# Reading a nanobody interface on a Moraxella osloensis DUF2958 protein

Target, a DUF2958 domain-containing protein from Moraxella osloensis (possibly just one domain of it): MKNSAYVPPRQLNALTEEQKAKIDEIFDTMPKTYEQDGLGDEAVAHLHYMVETPNGYTCHWFITEKDMEEPQYQAFGLVRLHNWPSELGYISLVELCEIDSMKLDLDFKPTTLSQIYATYLNAA

Starting nanobody (VHH): EVQLVESGGGLVQAGGSLRLSCAASGSISRVDMMGWYRQAPGKQRVVVASIDFMGRINYSNSVKGRFTISRDNAKNTVYLQMNSLKPEDTAVYYCWLFMFDSDDYWGQGTQVTVSS

Backbone model:
């Protein structure tokens, strides 16, 4: 697969050929940096990385745009680290995949930021 | 095991400043987040500030603009510069360290008391 660098190493060997092709298609078709400017919370996340720790902390990275260039040091998206307020910003997919417990959510479907706030991040 | 040692707490007049430090030692592979929580008498422990491995910083609304978190990665140390202190900032301040591949760790706390 051509985007193996952005799949957590622990998952890579367990991917089916269908899953590999789907991940490559997402990277091929997702917006690049700035292509969703002006959409606000209607911007669409296309990738979801997550960590779940033994103590039950969850951390989320929802990627709305890939970097204009390789390697993906400056992708863009929404970050939620445990119970901290979520924040938009640049995300290095290279650095995410250096985290041993990182998981790429293979069941994630394209989802707007507004929907993500309502479902994944709805903390009172 | 990981140990966190806080310092810099104490008694200060309202409007004053304090600088907290927290040094991490022990079996540390990579520090993914560091931060500060506080617990006022009779209240739950709440987040004050954090900084993650990408340098992202978050503050609670009650301290934003007055407190500044920073870290020295070479020393595995996090700092909290607390300016314009108010009596409602009175609490035990806990250092917090988090490693995605392991767990979180807490210091024993340092008392900050702001008199009016």
């Amino acid at each position: 697969m051509k985007n193996s660098a952005y799949v957590p190493p622990r998952q890579l060997n367990a991917l089916t050929e269908e899953q590999k092709a789907k991940i490559d298609e997402i990277f091929d078709t997702m917006p690049k940096t700035y292509e969703q400017d002006g959409l606000g919370d209607e911007a669409v996340a296309h990738l979801h990385y997550m960590v779940e720790t033994p103590n039950g902390y969850t951390c989320h990275w929802f990627i709305t745009e890939k970097d204009m260039e390789e390697p993906q040091y400056q992708a863009f998206g929404l970050v939620r680290l445990h119970n901290w307020p979520s924040e938009l910003g640049y995300i290095s997919l290279v650095e995410l995949c250096e985290i041993d417990s990182m998981k790429l959510d293979l069941d994630f479907k394209p989802t707007t930021l507004s929907q993500i706030y309502a479902t994944y991040l709805n903390a009172a | 095991e990981v140990q966190l040692v806080e310092s810099g707490g104490g008694l200060v007049q309202a409007g004053g400043s304090l600088r907290l430090s927290c040094a991490a030692s022990g079996s540390i592979s990579r520090v993914d987040m560091m931060g500060w929580y506080r617990q006022a008498p009779g209240k739950q422990r709440v987040v004050v500030a954090s900084i993650d491995f990408m340098g992202r910083i978050n503050y609670s609304n009650s301290v934003k603009g007055r407190f500044t978190i920073s870290r020295d990665n070479a020393k595995n140390t996090v700092y909290l510069q607390m300016n314009s202190l108010k009596p409602e900032d009175t609490a035990v301040y806990y250092c917090w360290l988090f490693m995605f591949d392991s767990d979180d760790y807490w210091g024993q706390g340092t008392q900050v008391t702001v008199s009016s």

The site centers on target strand residues, including V51, T53, Y57, C59, W61 and L81. Around them lie helical E95, L96 and E98, and loops carrying N55, W84, S92 and I99 through S101. Numbering is sequential along each chain and follows no antibody scheme.

All structures and outcomes here come from prediction, and nothing has been measured at the bench. Every substitution is in the binder, and each variant is compared with the template, meaning the best design so far.

## F98R/D101G

Both positions are in CDR3. F98 rests against target T53 and Y57, while D101 hydrogen-bonds to the backbone of target D100 and S101 and to the S101 side chain.

This variant is far inferior by the score, and the model cannot place it reliably. Putting a charge into a ring contact and deleting a hydrogen-bonding side chain could each be responsible.

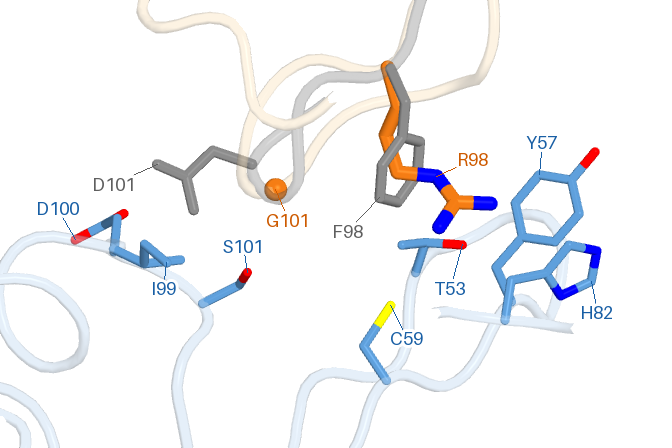
F98R/D101G laid onto the template's pose near target T53, Y57, D100 and S101, with old side chains gray, new ones orange and target residues blue. Each close-up shows one of several predicted models, with close polar atoms joined by dashes; only those that persist from model to model count as bonds in the text.

## M54Q

M54, in CDR2, lies against target I91, S92 and L96.

By the score, the variant is level with the template, so the starting design stays. Q54 hydrogen-bonds to target E95 instead, which suggests a roughly even trade of nonpolar contact for polar contact.

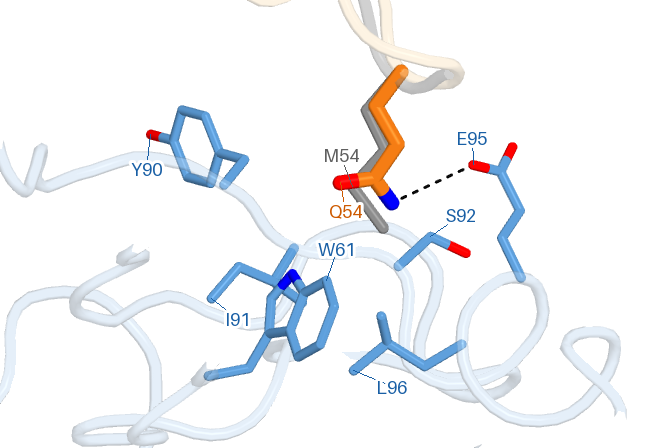
M54Q beside target I91, S92, E95 and L96.

## D52I

D52, also in CDR2, sits against target L81, an acid beside a greasy side chain.

The score is essentially unchanged and the template stays. I52 touches both target L81 and W84, and binder F53 adds contacts with target W61 and L96. The contacts do not explain why this extra packing brings no gain.

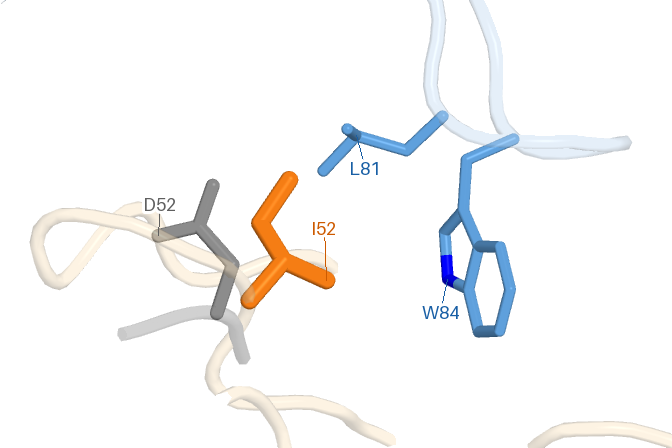
D52I with target L81 and W84.

## R30N/F98V

R30, in CDR1, hydrogen-bonds to the backbone of target E98. F98 covers target T53 and Y57.

The pair is inferior by the score and has no dependable binding geometry. Both replacements are shorter and may fall short of their partners, but their effects cannot be separated.

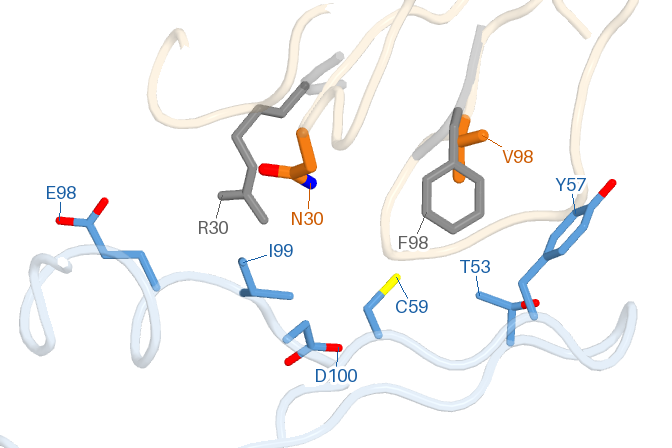
R30N/F98V laid onto the template's pose near target T53, Y57 and E98.

## R30E

This reverses the charge of the residue that bonds to the target E98 backbone.

The result is inferior by the score, and its placement is uncertain. Glutamate cannot donate arginine's hydrogen bond, and it probably meets repulsion from target E98 and D100.

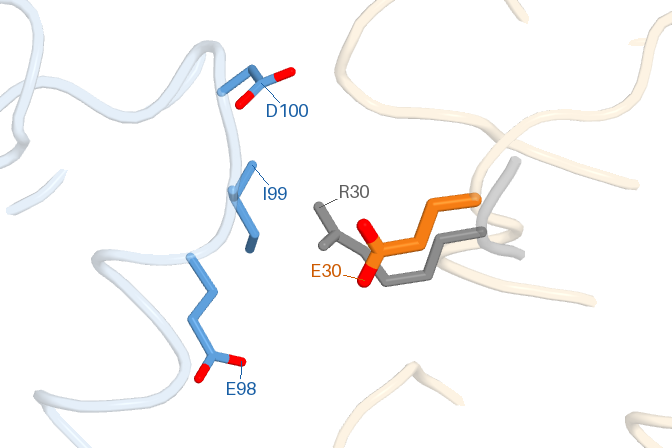
R30E near target E98, I99 and D100.

## R56K/D103N

R56 in CDR2 hydrogen-bonds to the backbone of target Y90. D103 in CDR3 leans on target N55 and hydrogen-bonds to it.

Although both substitutions are conservative, the variant is inferior by the score, with no trustworthy pose. Lysine may not reproduce arginine's bonding geometry, and asparagine drops a charge, so either could contribute.

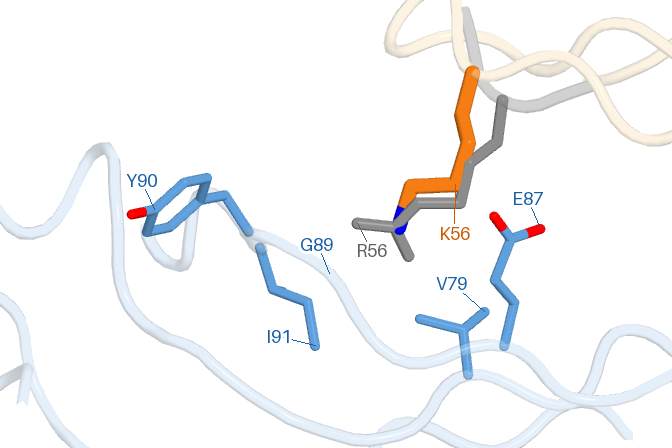
The R56K substitution near target V79, E87 and Y90.

## F98I/D103G

Here the substitutions replace the ring against target T53 and Y57 and the aspartate bonded to target N55.

This variant is superior by the score and becomes the template. I98 keeps the contact with target Y57, while G103 only grazes target P54 and N55. The hydrogen bond from position 103 is evidently dispensable in this combination. A smaller residue at 98 or a more flexible backbone at 103 may let CDR3 settle better, but the credit belongs to the pair.

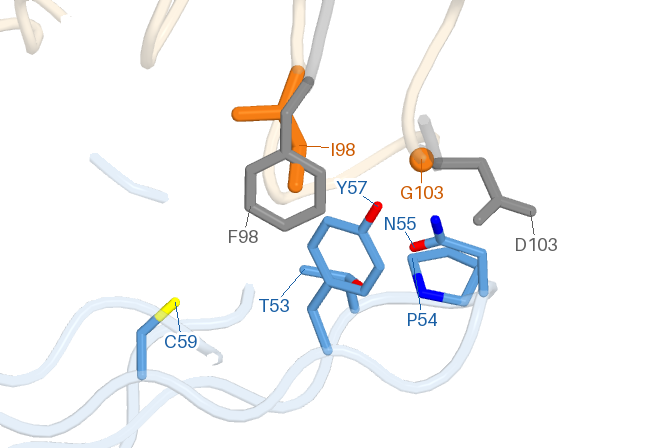
F98I/D103G with target T53, P54, N55 and Y57.

## F53K

The F53 ring in CDR2 lies against target E95 and I99.

Lysine here is far inferior by the score, and the prediction settles on no convincing complex. A salt bridge to target E95 looks possible on paper, but a broad nonpolar surface apparently matters more in a spot also bordered by target W61 and L96.

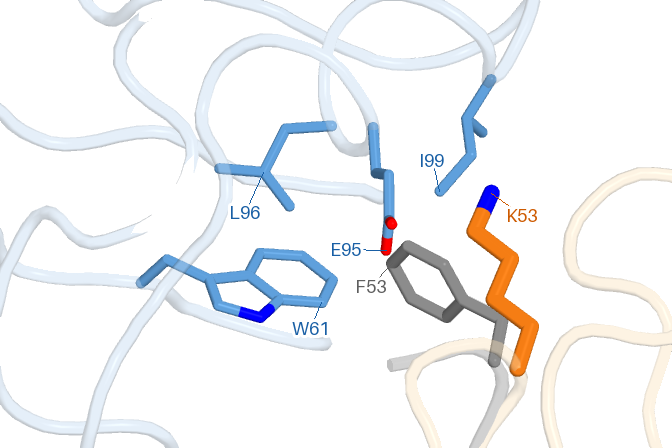
F53K laid onto the template's pose among target W61, E95, L96 and I99.

## M54Q/I98L

M54 touches target I91, S92 and L96, and I98 touches target Y57.

Together the substitutions are superior by the score, and both carry forward. Q54 sits against target S92 and hydrogen-bonds to its backbone and to target E95. L98 stays on target Y57, and binder W96 gains contact with target W84.

M54Q alone was neutral, which hints that leucine's shape helps. That comparison used a different template, however, so the glutamine may contribute here too.

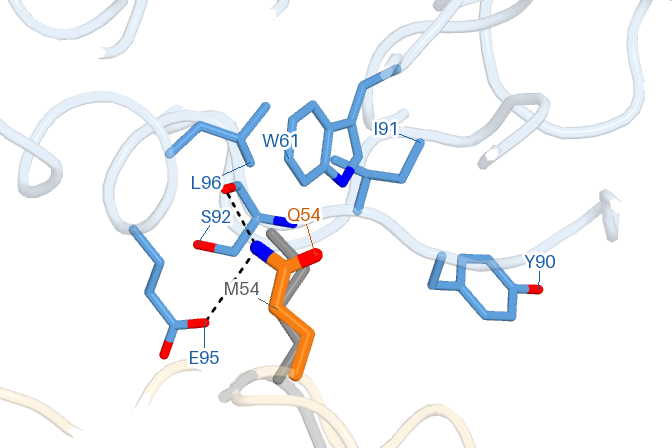
The M54Q substitution with target I91, S92, E95 and L96.

## G103R

G103 makes only glancing contact with target P54 and N55.

The arginine variant proves far inferior by the score and cannot be docked with any certainty. The starting aspartate shows that a side chain can fit here, so the likely trouble is arginine's bulk or positive charge, perhaps along with lost backbone freedom.

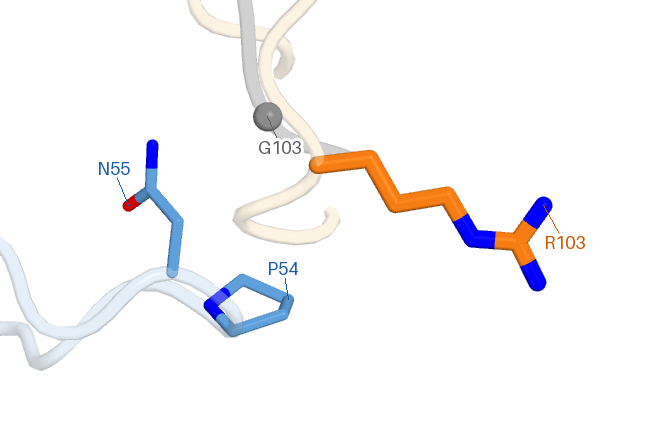
G103R next to target P54 and N55.

## S50A

S50, in CDR2, sits against the ring of target W84.

Alanine is superior by the score and joins the template. A50 keeps that contact, while binder V47 and W96 lose theirs with the same tryptophan. The gain therefore does not come from more contacts. Plausibly a methyl group suits the ring better than a hydroxyl that must shed water to sit there.

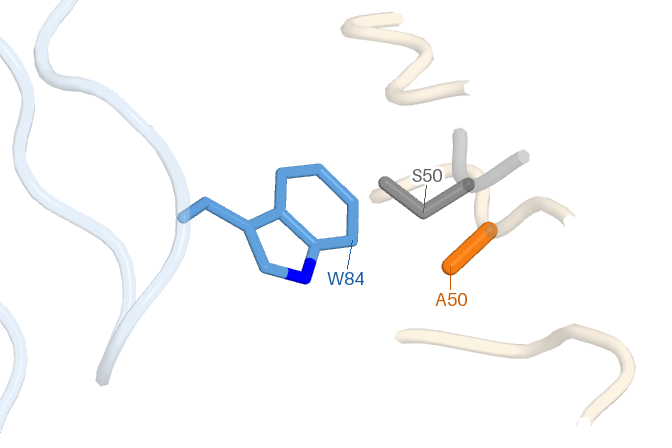
S50A against target W84.

## D101Q

D101 hydrogen-bonds to the backbone of target D100 and S101 and to the S101 side chain, but it also sits close to the like charge of target D100.

The neutral replacement comes out inferior by the score. Q101 retains only a hydrogen bond to target D100. The short carboxylate's fit to this loop seems to be worth more than relief from the repulsion.

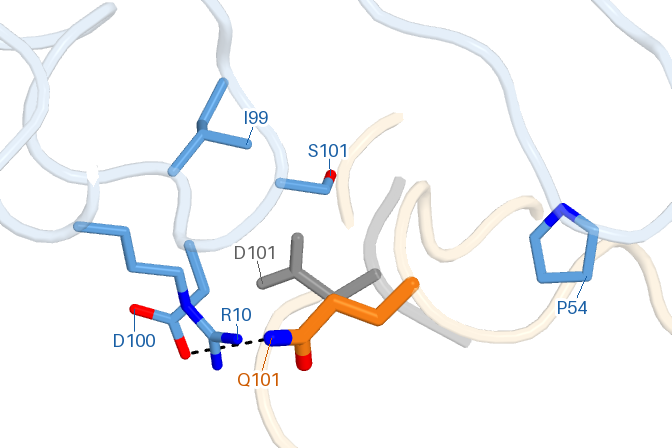
D101Q beside target I99, D100 and S101.

## F100Y/D104A

F100 in CDR3 nestles among target V51, C59, W61 and I99. In this template, D104 hydrogen-bonds to target N55 and Y57 and rests against the latter.

By the score this pair is far inferior, and no reliable arrangement emerges. Tyrosine may push a hydroxyl into a nonpolar pocket, while alanine cannot make the aspartate's side-chain bonds. Either could account for the drop.

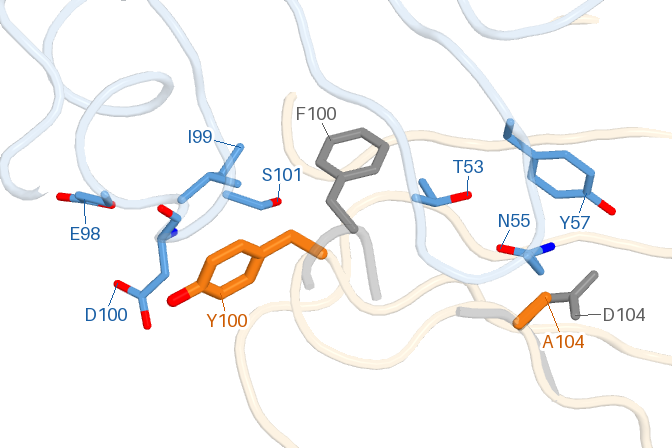
F100Y/D104A laid onto the template's pose near target T53, N55, Y57 and I99.

## L98K/D101Y

L98 contacts target Y57, and D101 holds the target loop at D100 and S101.

The variant is far inferior by the score, with its position on the target unresolved. As in F98R/D101G, a positive charge at 98 arrives together with loss of the aspartate. D101Q makes the latter a reasonable suspect, but the charge is never tested alone.

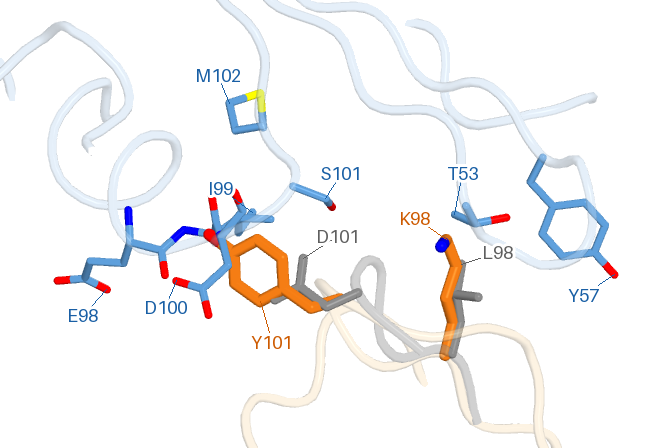
L98K/D101Y laid onto the template's pose near target Y57, D100 and S101.

## L98F/F100L

This exchanges the leucine on target Y57 with the phenylalanine among target V51, C59, W61 and I99.

The swap scores as far inferior and yields no credible pose. The composition is unchanged, so where each shape sits appears to matter. Leucine may underfill the pocket, or the ring may fit poorly at 98.

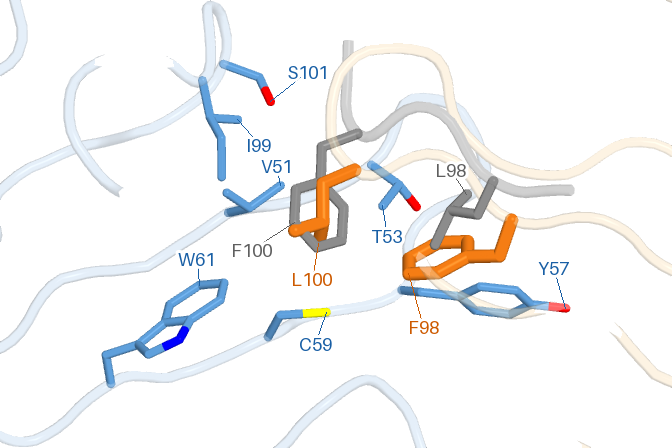
L98F/F100L with target V51, Y57, C59, W61 and I99.

## F53V

In the current template, F53 spans target W61, E95 and I99.

Valine is inferior by the score. It merely brushes target E95 and loses the other partners. Taken with F53K, this suggests that the position needs both size and nonpolar character.

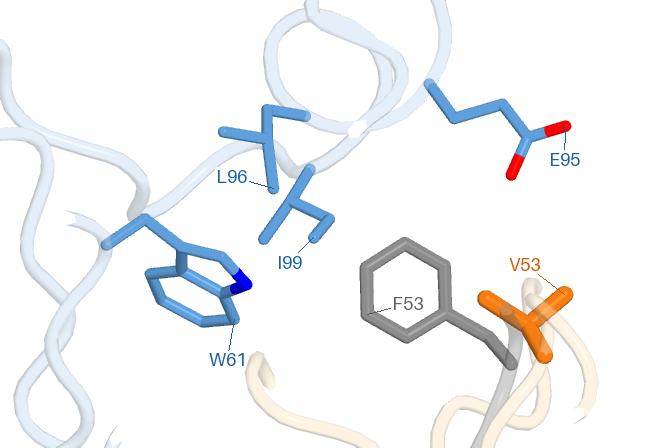
F53V among target W61, E95, L96 and I99.

## L98F

This restores the starting residue at 98 on its own, replacing the leucine against target Y57.

The reversion is far inferior by the score. F98 now touches target T53 and H82 rather than Y57, and binder D104 also loses its packing against that tyrosine. Leucine is clearly favored in this background, probably because the larger ring disturbs how CDR3 meets target Y57. This substitution alone could also explain the L98F/F100L result.

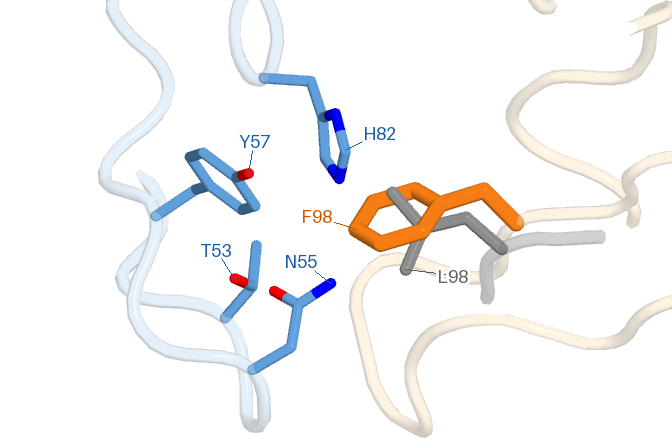
L98F near target T53, Y57 and H82.

## D52E

D52 touches target L81, and this substitution lengthens it while keeping the charge.

Glutamate is superior by the score and is kept. E52 reaches both target L81 and W84. Elsewhere, binder M33 gains contact with target Y57, and binder framework residue Y37 hydrogen-bonds to it. Binder D104 leaves that tyrosine and lies against target N55.

Isoleucine reached the same residues in an earlier template without a gain, so touching target W84 is unlikely to be the whole reason. The rearrangement around target Y57 may matter as well.

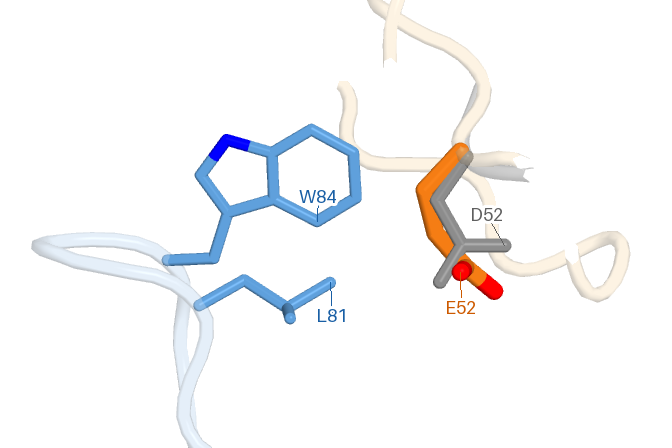
D52E with target L81 and W84.

## The resulting design

The best design overall: EVQLVESGGGLVQAGGSLRLSCAASGSISRVDMMGWYRQAPGKQRVVVAAIEFQGRINYSNSVKGRFTISRDNAKNTVYLQMNSLKPEDTAVYYCWLLMFDSGDYWGQGTQVTVSS

It carries S50A/D52E/M54Q/F98L/D103G and is far superior to the start by the score. Its interface is predicted with confidence, though real binding remains untested.

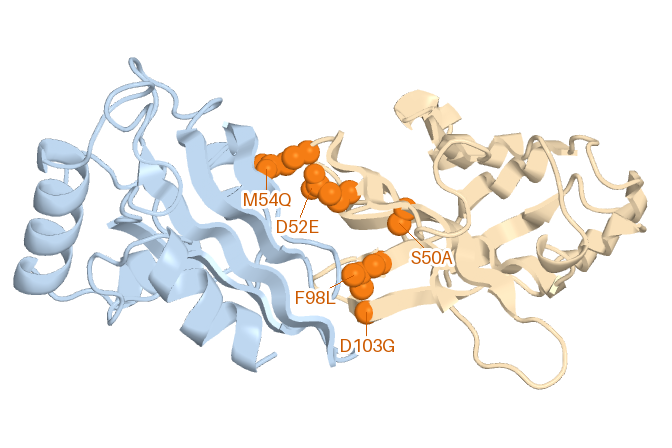
The final complex, with the target pale blue, the binder pale orange and side chains that differ from the start as orange spheres.

## What this target wants from a binder

The predictions favor a nonpolar center with residues of the right size. Binder F53 covers target W61, E95 and I99, and L98 fits against target Y57. F100 fills the pocket around target V51, C59 and W61, though it is never varied alone. Beside target W84, alanine is preferred to serine at binder position 50, and glutamate to aspartate at 52.

Around that center, the models favor specific polar partners. Binder R30 forms a salt bridge with target E98 in the final complex, and D101 grips the target loop at D100 and S101. Binder Q54 bonds to target S92 and E95, R56 to the target Y90 backbone, and D104 to target N55. Support for these last three, and for glycine at 103, comes from contacts and paired substitutions, so it is weaker.

The binder substitutions to avoid, according to the predictions, are an acid at 30, lysine or valine at 53, a return to phenylalanine at 98, glutamine at 101 and arginine at 103. Positive charge at 98 is also suspect, although it appears only alongside loss of D101.